# Interface mutations in a minibinder against an Spx/MgsR family protein

The target is an Spx/MgsR family RNA polymerase-binding regulatory protein from Carnobacteriaceae. Its binding site combines polar loops with neighboring helices and is rich in basic side chains.

Target sequence: MQVYTHPTCSTCKRALKWLDTHHIAYQSVDIRQQAPSSEFFIQQVEKGVPLTKMMNTSGQLYRELGLKEKVKDMTHEQIAHLLSTEGMLVKRPVMICGDRVSFGANETILEEVWLT

Starting binder, 93 residues: QIRTEIEIEVERYIYNNPDDDEFLDDVADIYNRVFRRYQQQQGQQNQQLLQQIDQQLEQVKKEFEDSLDEVYKLPFEERVQLLARRLDRRLFQ

The predicted pose of the binder on its target:
Amino acid sequence: MQVYTHPTCSTCKRALKWLDTHHIAYQSVDIRQQAPSSEFFIQQVEKGVPLTKMMNTSGQLYRELGLKEKVKDMTHEQIAHLLSTEGMLVKRPVMICGDRVSFGANETILEEVWLT
Amino acid sequence: QIRTEIEIEVERYIYNNPDDDEFLDDVADIYNRVFRRYQQQQGQQNQQLLQQIDQQLEQVKKEFEDSLDEVYKLPFEERVQLLARRLDRRLFQ
Repeated sequence: MQVYTHPTCSTCKRALKWLDTHHIAYQSVDIRQQAPSSEFFIQQVEKGVPLTKMMNTSGQLYRELGLKEKVKDMTHEQIAHLLSTEGMLVKRPVMICGDRVSFGANETILEEVWLT
Repeated sequence: QIRTEIEIEVERYIYNNPDDDEFLDDVADIYNRVFRRYQQQQGQQNQQLLQQIDQQLEQVKKEFEDSLDEVYKLPFEERVQLLARRLDRRLFQ
């Protein structure tokens, strides 16, 4: 499992503890240095994952870039590229193992994705 | 009793985070964790109830997303407390 995090993310810390509690092995990647690829985000959109599940819409970068209005005029390819180059716009942590993917640390979602 | 534990967790969150760009999700996750703990203490998880809780948390987060410019005029602690009061109203009233 690959887990995209960053050091000061309290949600990421809780999610990593959840993985440890369930004995799930992982490798962490600092999302500020390397975000998931644009192809990865396109695949999530093609699977029907809403943008709001993949984007940190409460963040300062999202607000400073005016993305609430700008995303209305952006293609999915443009959004995927933006997320792949600006990891702080991505909802964290991102957990990836094969076809299984989760965004954030909601335990109901983590159980449904990783324990079923 | 659930509300008391949530208040403790929110105060701890504020103390440990001088500012947080994911505060909508992080505060909502406090509520989710506390509700899940209480369901687990009953020996079984009620997935339908937990799903309903998650839906209510998402509705409040969307309401806040529409007003974030005004919310960010407040200091971090006041932003978190405003969100917590809105979540309490939605979940306990």

The site includes the target's Asn56 to Gly59 loop, Arg63, Lys91 and Arg92, along with Ser10, Thr11, Arg14 and the stretch from Asn106 to Glu111. All structures and binding effects are computed, and none is measured. Each variant mutates the parent, the best binder so far, and its mutations carry forward only if it improves on that parent.

## Phe23 to Asn, Asp26 to Asn, Asp69 to Ser

In the starting binder, Phe23 grazes target Ser58, Asp26 hydrogen-bonds to target Thr11, and Asp69 forms a salt bridge with target Arg63. Together, the mutations shift predicted binding unfavorably. No reliable pose emerges; removing two acids facing a basic site may contribute.

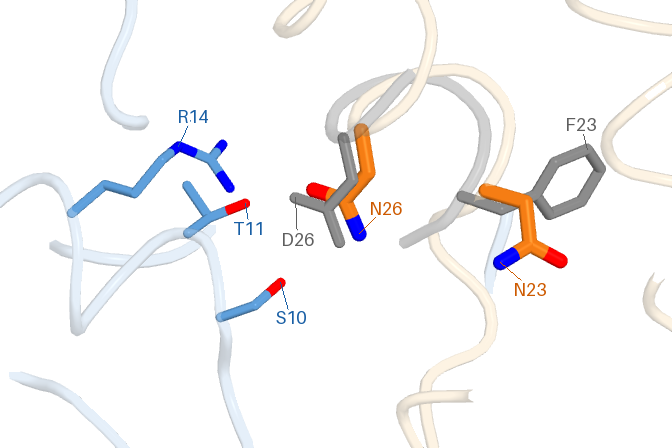
Asp26 to Asn and Phe23 to Asn, overlaid on the parent's pose, with old side chains gray, new ones orange, and target Ser10, Thr11 and Arg14 blue. The close-ups each come from a single predicted structure, whose polar contacts are dashed; the description keeps to bonds found in a majority of the models.

## Leu24 to Val

Leu24, in binder helix 2, rests against target Ser58. Compared with the parent, the computed outcome is positive for binding, and Val24 is kept. Valine still meets Ser58, while binder Asp26, Asp29 and Asn32 gain contacts with target Thr11, Asn106 and Thr108, respectively. Binder Asp21 loses its backbone bonds to target Ser58 and Gly59. The shorter side chain may let the helix settle differently.

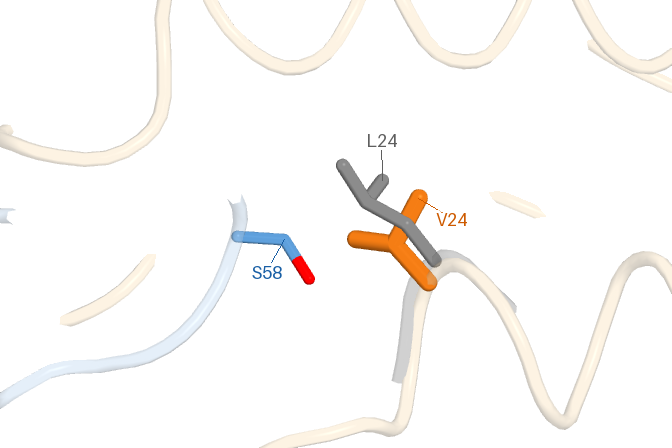
Leu24 to Val beside target Ser58.

## Glu22 to Lys, Asp25 to Gln, Leu68 to His

Glu22 and Asp25 form salt bridges with target Arg92 and Lys91, respectively, and Leu68 lies against target Ser58 and Arg63. The binder's predicted hold becomes much looser. The complex cannot be placed with confidence, plausibly because both bridging acids disappear and a positive charge approaches Arg92.

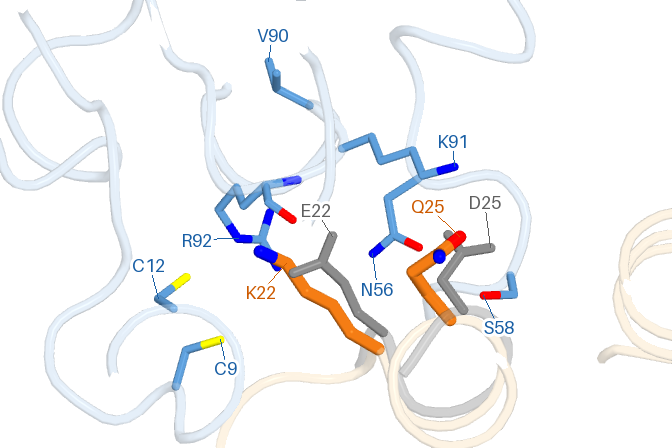
Glu22 to Lys and Asp25 to Gln, overlaid on the parent's pose near target Lys91 and Arg92.

## Arg36 to Tyr

Arg36, in helix 2, touches target Glu107, hydrogen-bonds to Thr108 and pairs with Glu111. This variant is predicted to bind less tightly than the parent. Tyrosine touches Thr108 and hydrogen-bonds to Glu111, but a neutral ring probably complements this acidic patch less well.

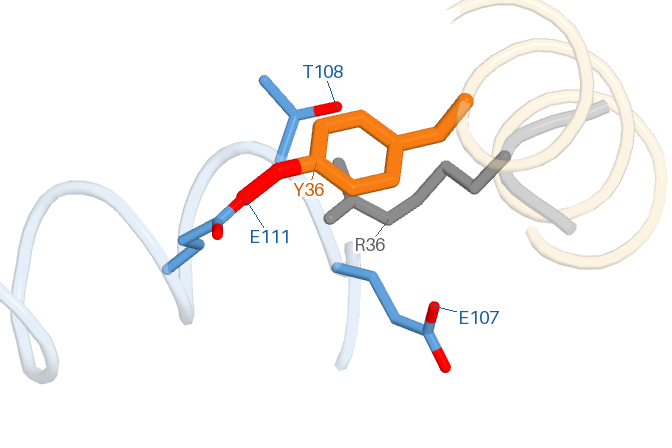
Arg36 to Tyr with target Glu107, Thr108 and Glu111.

## Tyr72 to Phe

Tyr72, in helix 3, hydrogen-bonds to the target's Ser58 backbone and leans on its Gln60 and Arg63. The binder bearing Phe72 is expected to stick worse than the parent. The ring still contacts all three, plus target Gly59, which points to the missing hydroxyl bond as the cost.

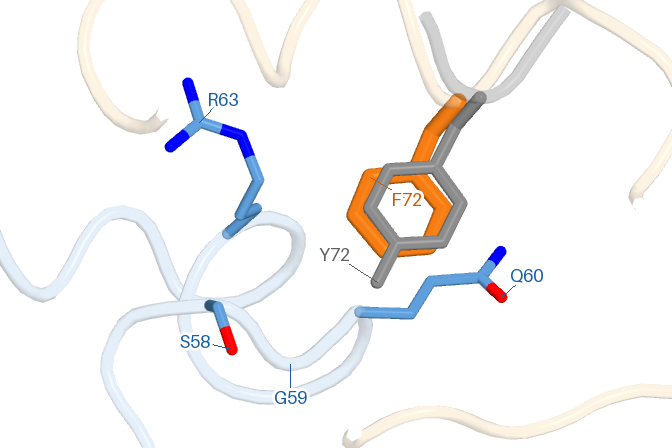
Tyr72 to Phe with target Ser58, Gly59, Gln60 and Arg63.

## Asn17 to Thr, Asp21 to His, Glu65 to Thr

Asn17, Asp21 and Glu65 hydrogen-bond to target Ser10, Asn56 and Thr57, respectively, and Asp21 also pairs with target Arg92. The variant's predicted affinity trails the parent's by a wide margin. Its pose is uncertain, and the three effects cannot be separated.

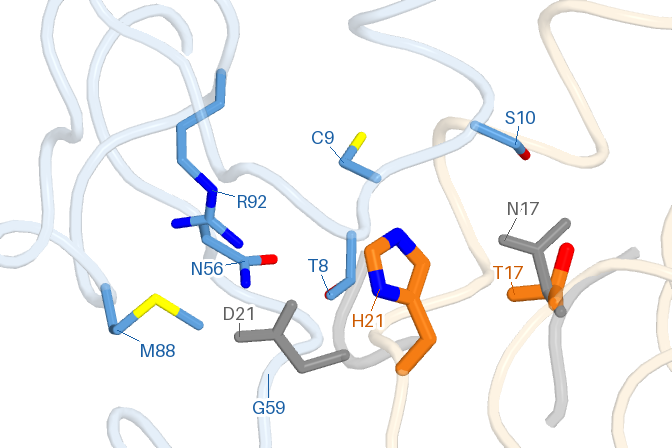
Asp21 to His and Asn17 to Thr, overlaid on the parent's pose near target Ser10, Asn56 and Arg92.

## Asp21 to Thr

Asp21, the loop residue engaging target Asn56 and Arg92, now changes alone. Placed in the parent, threonine causes a large unfavorable shift in predicted binding. No dependable pose results. This small, neutral side chain likely gives up the salt bridge without offering anything in exchange.

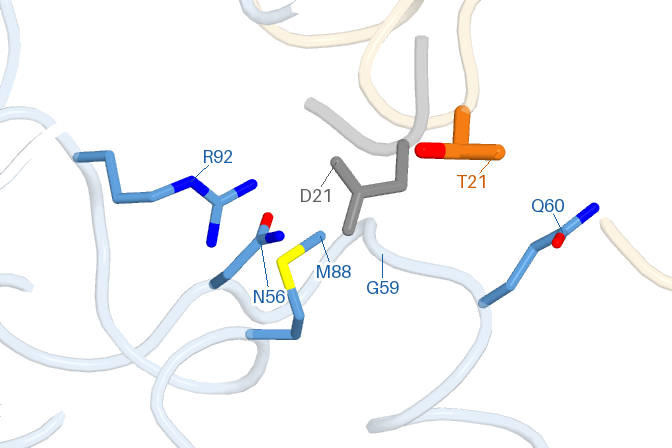
Asp21 to Thr near target Asn56, Met88 and Arg92.

## Glu65 to Arg

Glu65, in helix 3, hydrogen-bonds to target Thr57 and touches Ser58. Against the parent, the computed result is negative for binding. Arginine keeps the Thr57 bond but leaves Ser58, and helix 2 loses contacts with target Asn106 and Thr108. Added positive charge may suit this basic surface poorly.

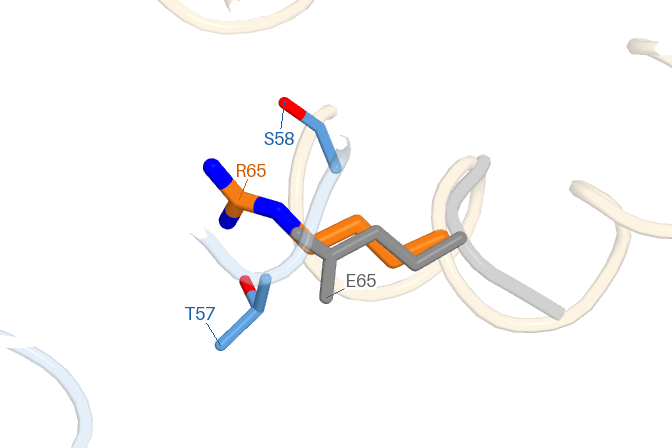
Glu65 to Arg beside target Thr57 and Ser58.

## Tyr13 to Phe, Glu22 to Asp, Val24 to Leu

Tyr13 brushes target Ser10, Glu22 engages both the backbone and side chain of target Arg92, and Val24 meets target Ser58. The modelled effect is a looser hold. The shorter Asp22 keeps the salt bridge but not the backbone bond, and binder Asp21 loses its own bridge to Arg92. Undoing the favorable valine may also contribute.

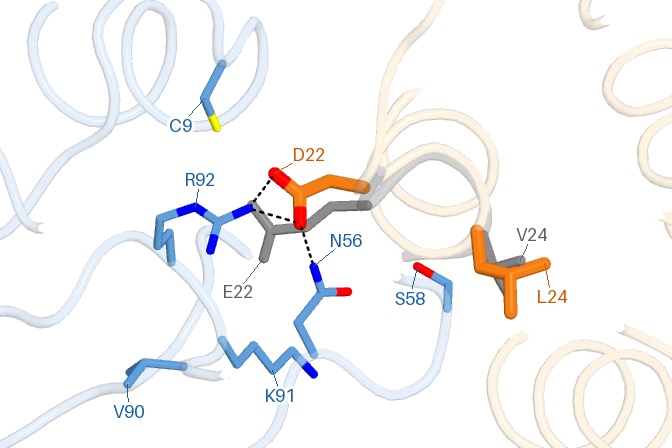
Glu22 to Asp and Val24 to Leu with target Asn56, Ser58 and Arg92.

## Asp21 to His, Val24 to Asn, Tyr72 to Ser

Asp21 engages target Asn56 and Arg92, while Val24 and Tyr72 both contact target Ser58. This variant is predicted to bind far less tightly than the parent. It has no trustworthy pose, perhaps because several supports for one target loop change at once.

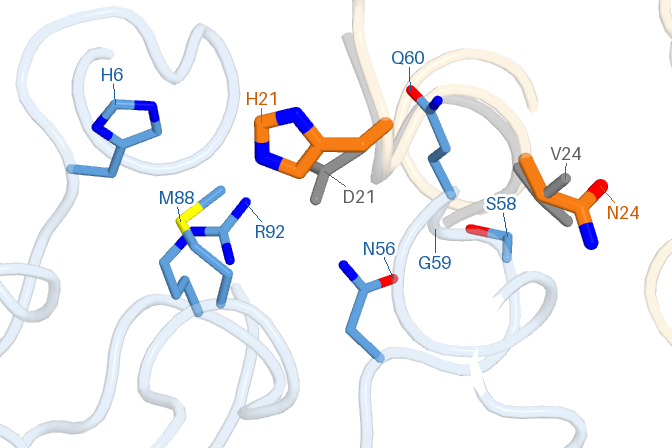
Asp21 to His and Val24 to Asn near target Asn56, Ser58 and Arg92.

## Asp29 to Gln, Arg36 to His, Glu65 to Gln

Asp29 touches target Asn106, Arg36 pairs with target Glu111, and Glu65 bonds to target Thr57. In the model, the mutated binder sticks worse than the parent. Gln29 adds contact with target Ala105, and Gln65 switches its bonds to target Ser58 and Arg63. His36 only skims target Thr108, so the lost salt bridge is a plausible contributor.

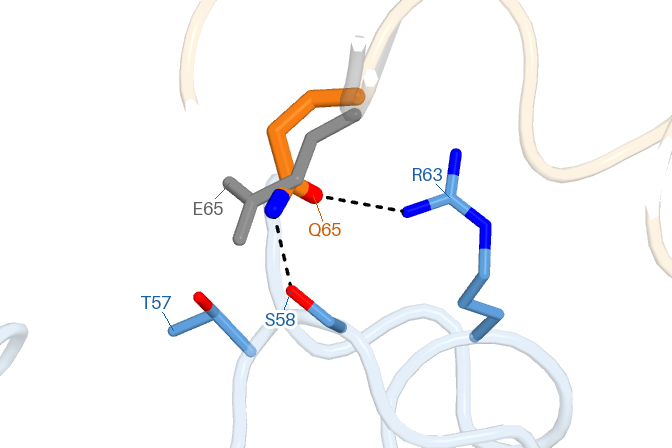
Glu65 to Gln with target Thr57, Ser58 and Arg63.

## Asp26 to Thr, Arg36 to Gly, Asp66 to Glu

Asp26 bonds to target Thr11, while Arg36 and Asp66 pair with target Glu111 and Lys68, respectively. The computed affinity falls below the parent's. Thr26 and Glu66 retain their partners, but Gly36 makes no lasting contact, suggesting that the missing arginine matters.

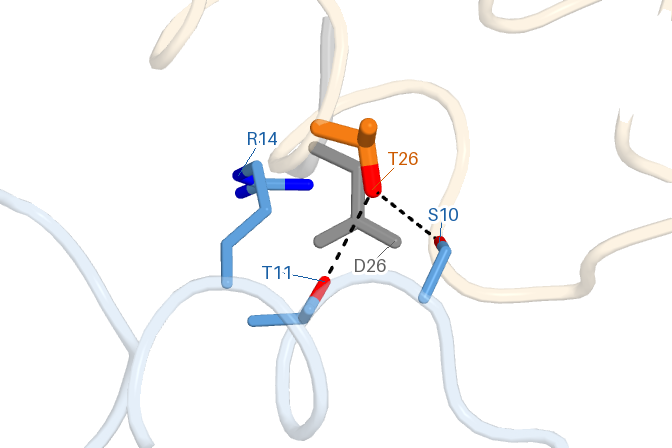
Asp26 to Thr with target Ser10, Thr11 and Arg14.

## Leu68 to Gln

Leu68, in helix 3, sits against target Ser58 and Arg63. Glutamine shifts predicted binding sharply for the worse. No well-defined complex emerges, and a polar amide presumably cannot replace leucine's nonpolar packing.

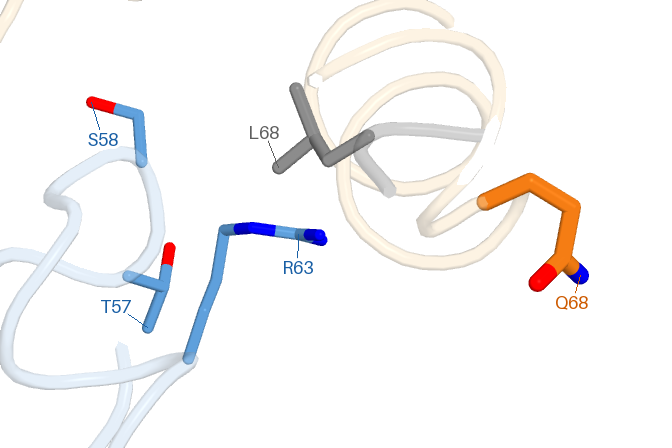
Leu68 to Gln near target Thr57, Ser58 and Arg63.

## Arg33 to Trp

Arg33, in helix 2, touches target Glu107 and the like-charged target Arg14. Relative to the parent, the computed outcome is negative for binding. Tryptophan lies against Arg14 without charge repulsion but loses Glu107, which now pairs with binder Arg36. These contacts do not clearly explain the decline.

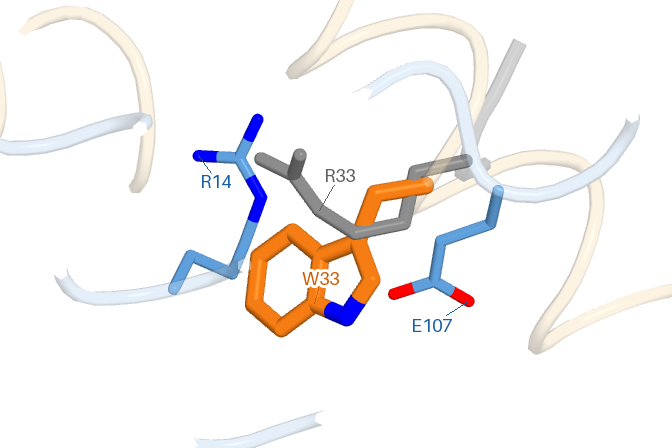
Arg33 to Trp with target Arg14 and Glu107.

## Val24 to Ile, Gln51 to Met, Glu65 to Lys

Val24 meets target Ser58, Glu65 contacts target Thr57 and Ser58, and Gln51 has no stable target partner. The predicted hold is much looser. The pose is unresolved; extra bulk at binder position 24 or charge reversal at 65 could be responsible.

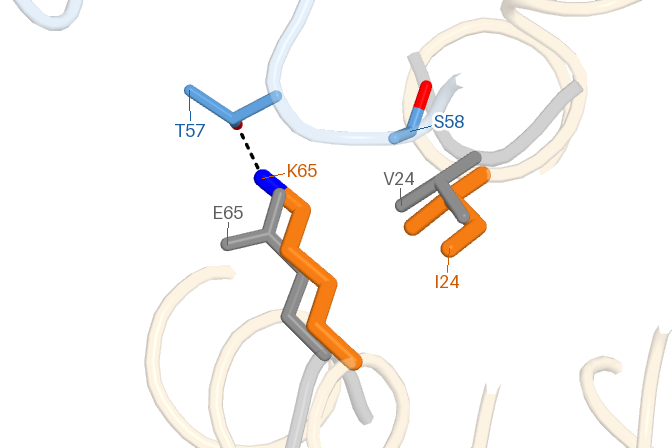
Glu65 to Lys and Val24 to Ile near target Thr57 and Ser58.

## Lys61 to Arg

Lys61, in helix 3, lies near the like-charged target Lys91. The Arg61 variant is expected to bind less tightly than the parent. The like charges remain close. Binder Asp29 gains a salt bridge with target Arg14, but helix 2 contacts lost at target Asn106, Glu107 and Thr108 may outweigh it.

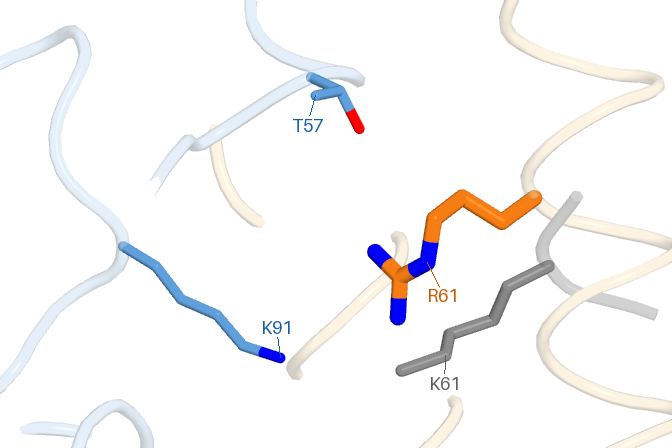
Lys61 to Arg with target Thr57 and Lys91.

## Asp21 to Trp, Glu22 to Gly, Gln81 to Arg

Asp21 and Glu22 both contact target Asn56 and pair with Arg92, while Gln81, in helix 4, has no persistent target contact. This binder is predicted to stick better than the parent, and all three mutations carry forward.

Trp21 spreads across target His6, Ile31, Arg32, Asn56, Met88 and Arg92, keeping the backbone bond to Asn56. Gly22 makes only glancing contact, Arg81 finds no target partner, and binder Asp26 takes up a salt bridge with Arg92. Broad aromatic packing may offset the lost acids, although no variant isolates it.

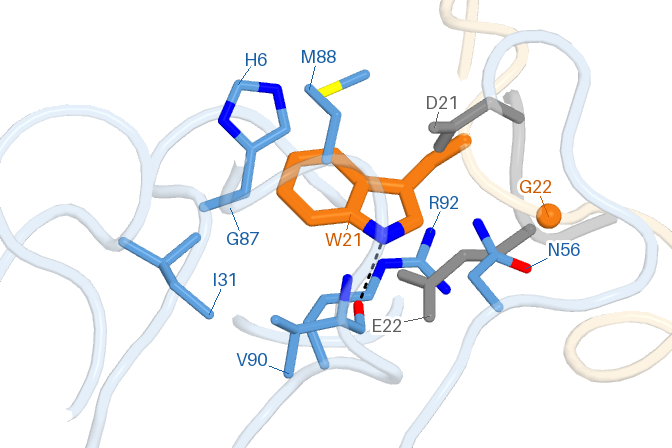
Asp21 to Trp and Glu22 to Gly with target His6, Ile31, Asn56, Met88 and Arg92.

## Trp21 to Asp, Gly22 to Gln, Asp29 to Asn

Trp21 covers the patch around target Met88, Gly22 scarcely reaches target Asn56 and Arg92, and Asp29 touches target Asn106. The predicted affinity exceeds the parent's, and the mutations are kept.

Asp21 again hydrogen-bonds to Asn56 and pairs with Arg92. Gln22 bonds to target Thr11 and the Arg92 backbone, Asn29 stays against Asn106, and binder Asp20 and Asp26 gain bonds to target Ser10. This polar network may more than replace the tryptophan's packing.

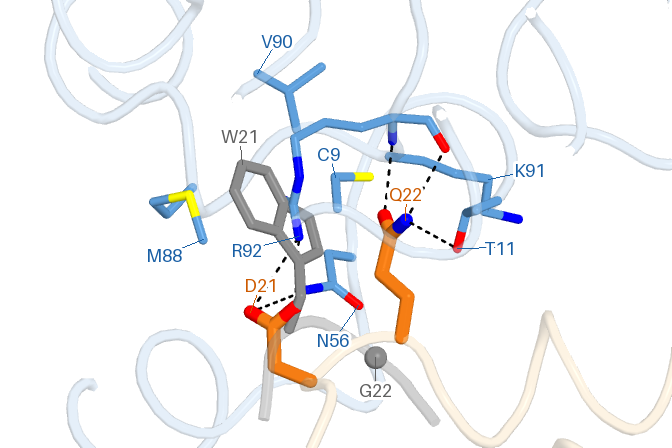
Trp21 to Asp and Gly22 to Gln with target Thr11, Asn56, Met88 and Arg92.

## The final design and what the target favors

This last variant is the best overall, with a confidently modelled interface and predicted binding far better than the starting binder's. Its net mutations are Glu22 to Gln, Leu24 to Val, Asp29 to Asn and Gln81 to Arg.

Final sequence: QIRTEIEIEVERYIYNNPDDDQFVDDVANIYNRVFRRYQQQQGQQNQQLLQQIDQQLEQVKKEFEDSLDEVYKLPFEERVRLLARRLDRRLFQ

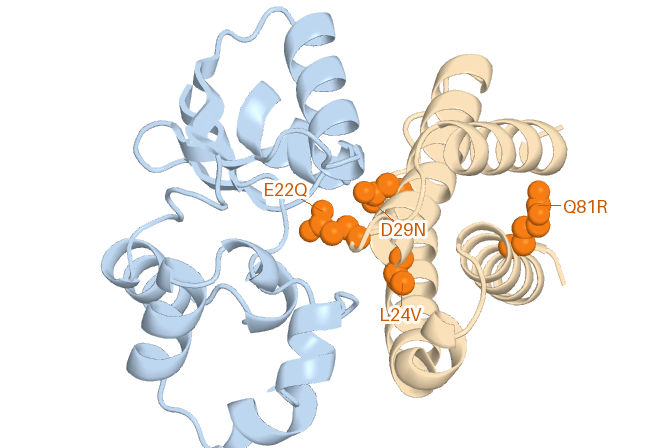
The final complex, with the target pale blue, the binder pale orange, and side chains that differ from the start as orange spheres.

The predictions favor a binder loop that engages target Asn56 and Arg92, best with Asp21 beside a Gln22 long enough to reach the Arg92 backbone. Trp21 with Gly22 offers a packing-based alternative. Around target Thr57, Ser58 and Arg63, they favor the binder's compact Val24, acidic Glu65, nonpolar Leu68 and hydroxyl-bearing Tyr72. Facing target Glu107 and Glu111, they favor a long, positive side chain, binder Arg36.

Single mutations argue most strongly against threonine at binder position 21 and glutamine at 68, and also against Trp33, Tyr36, Arg61, Arg65 and Phe72. Overall, the predictions discourage giving up a salt bridge, backbone hydrogen bond or nonpolar contact unless the replacement supplies substantial interactions of its own.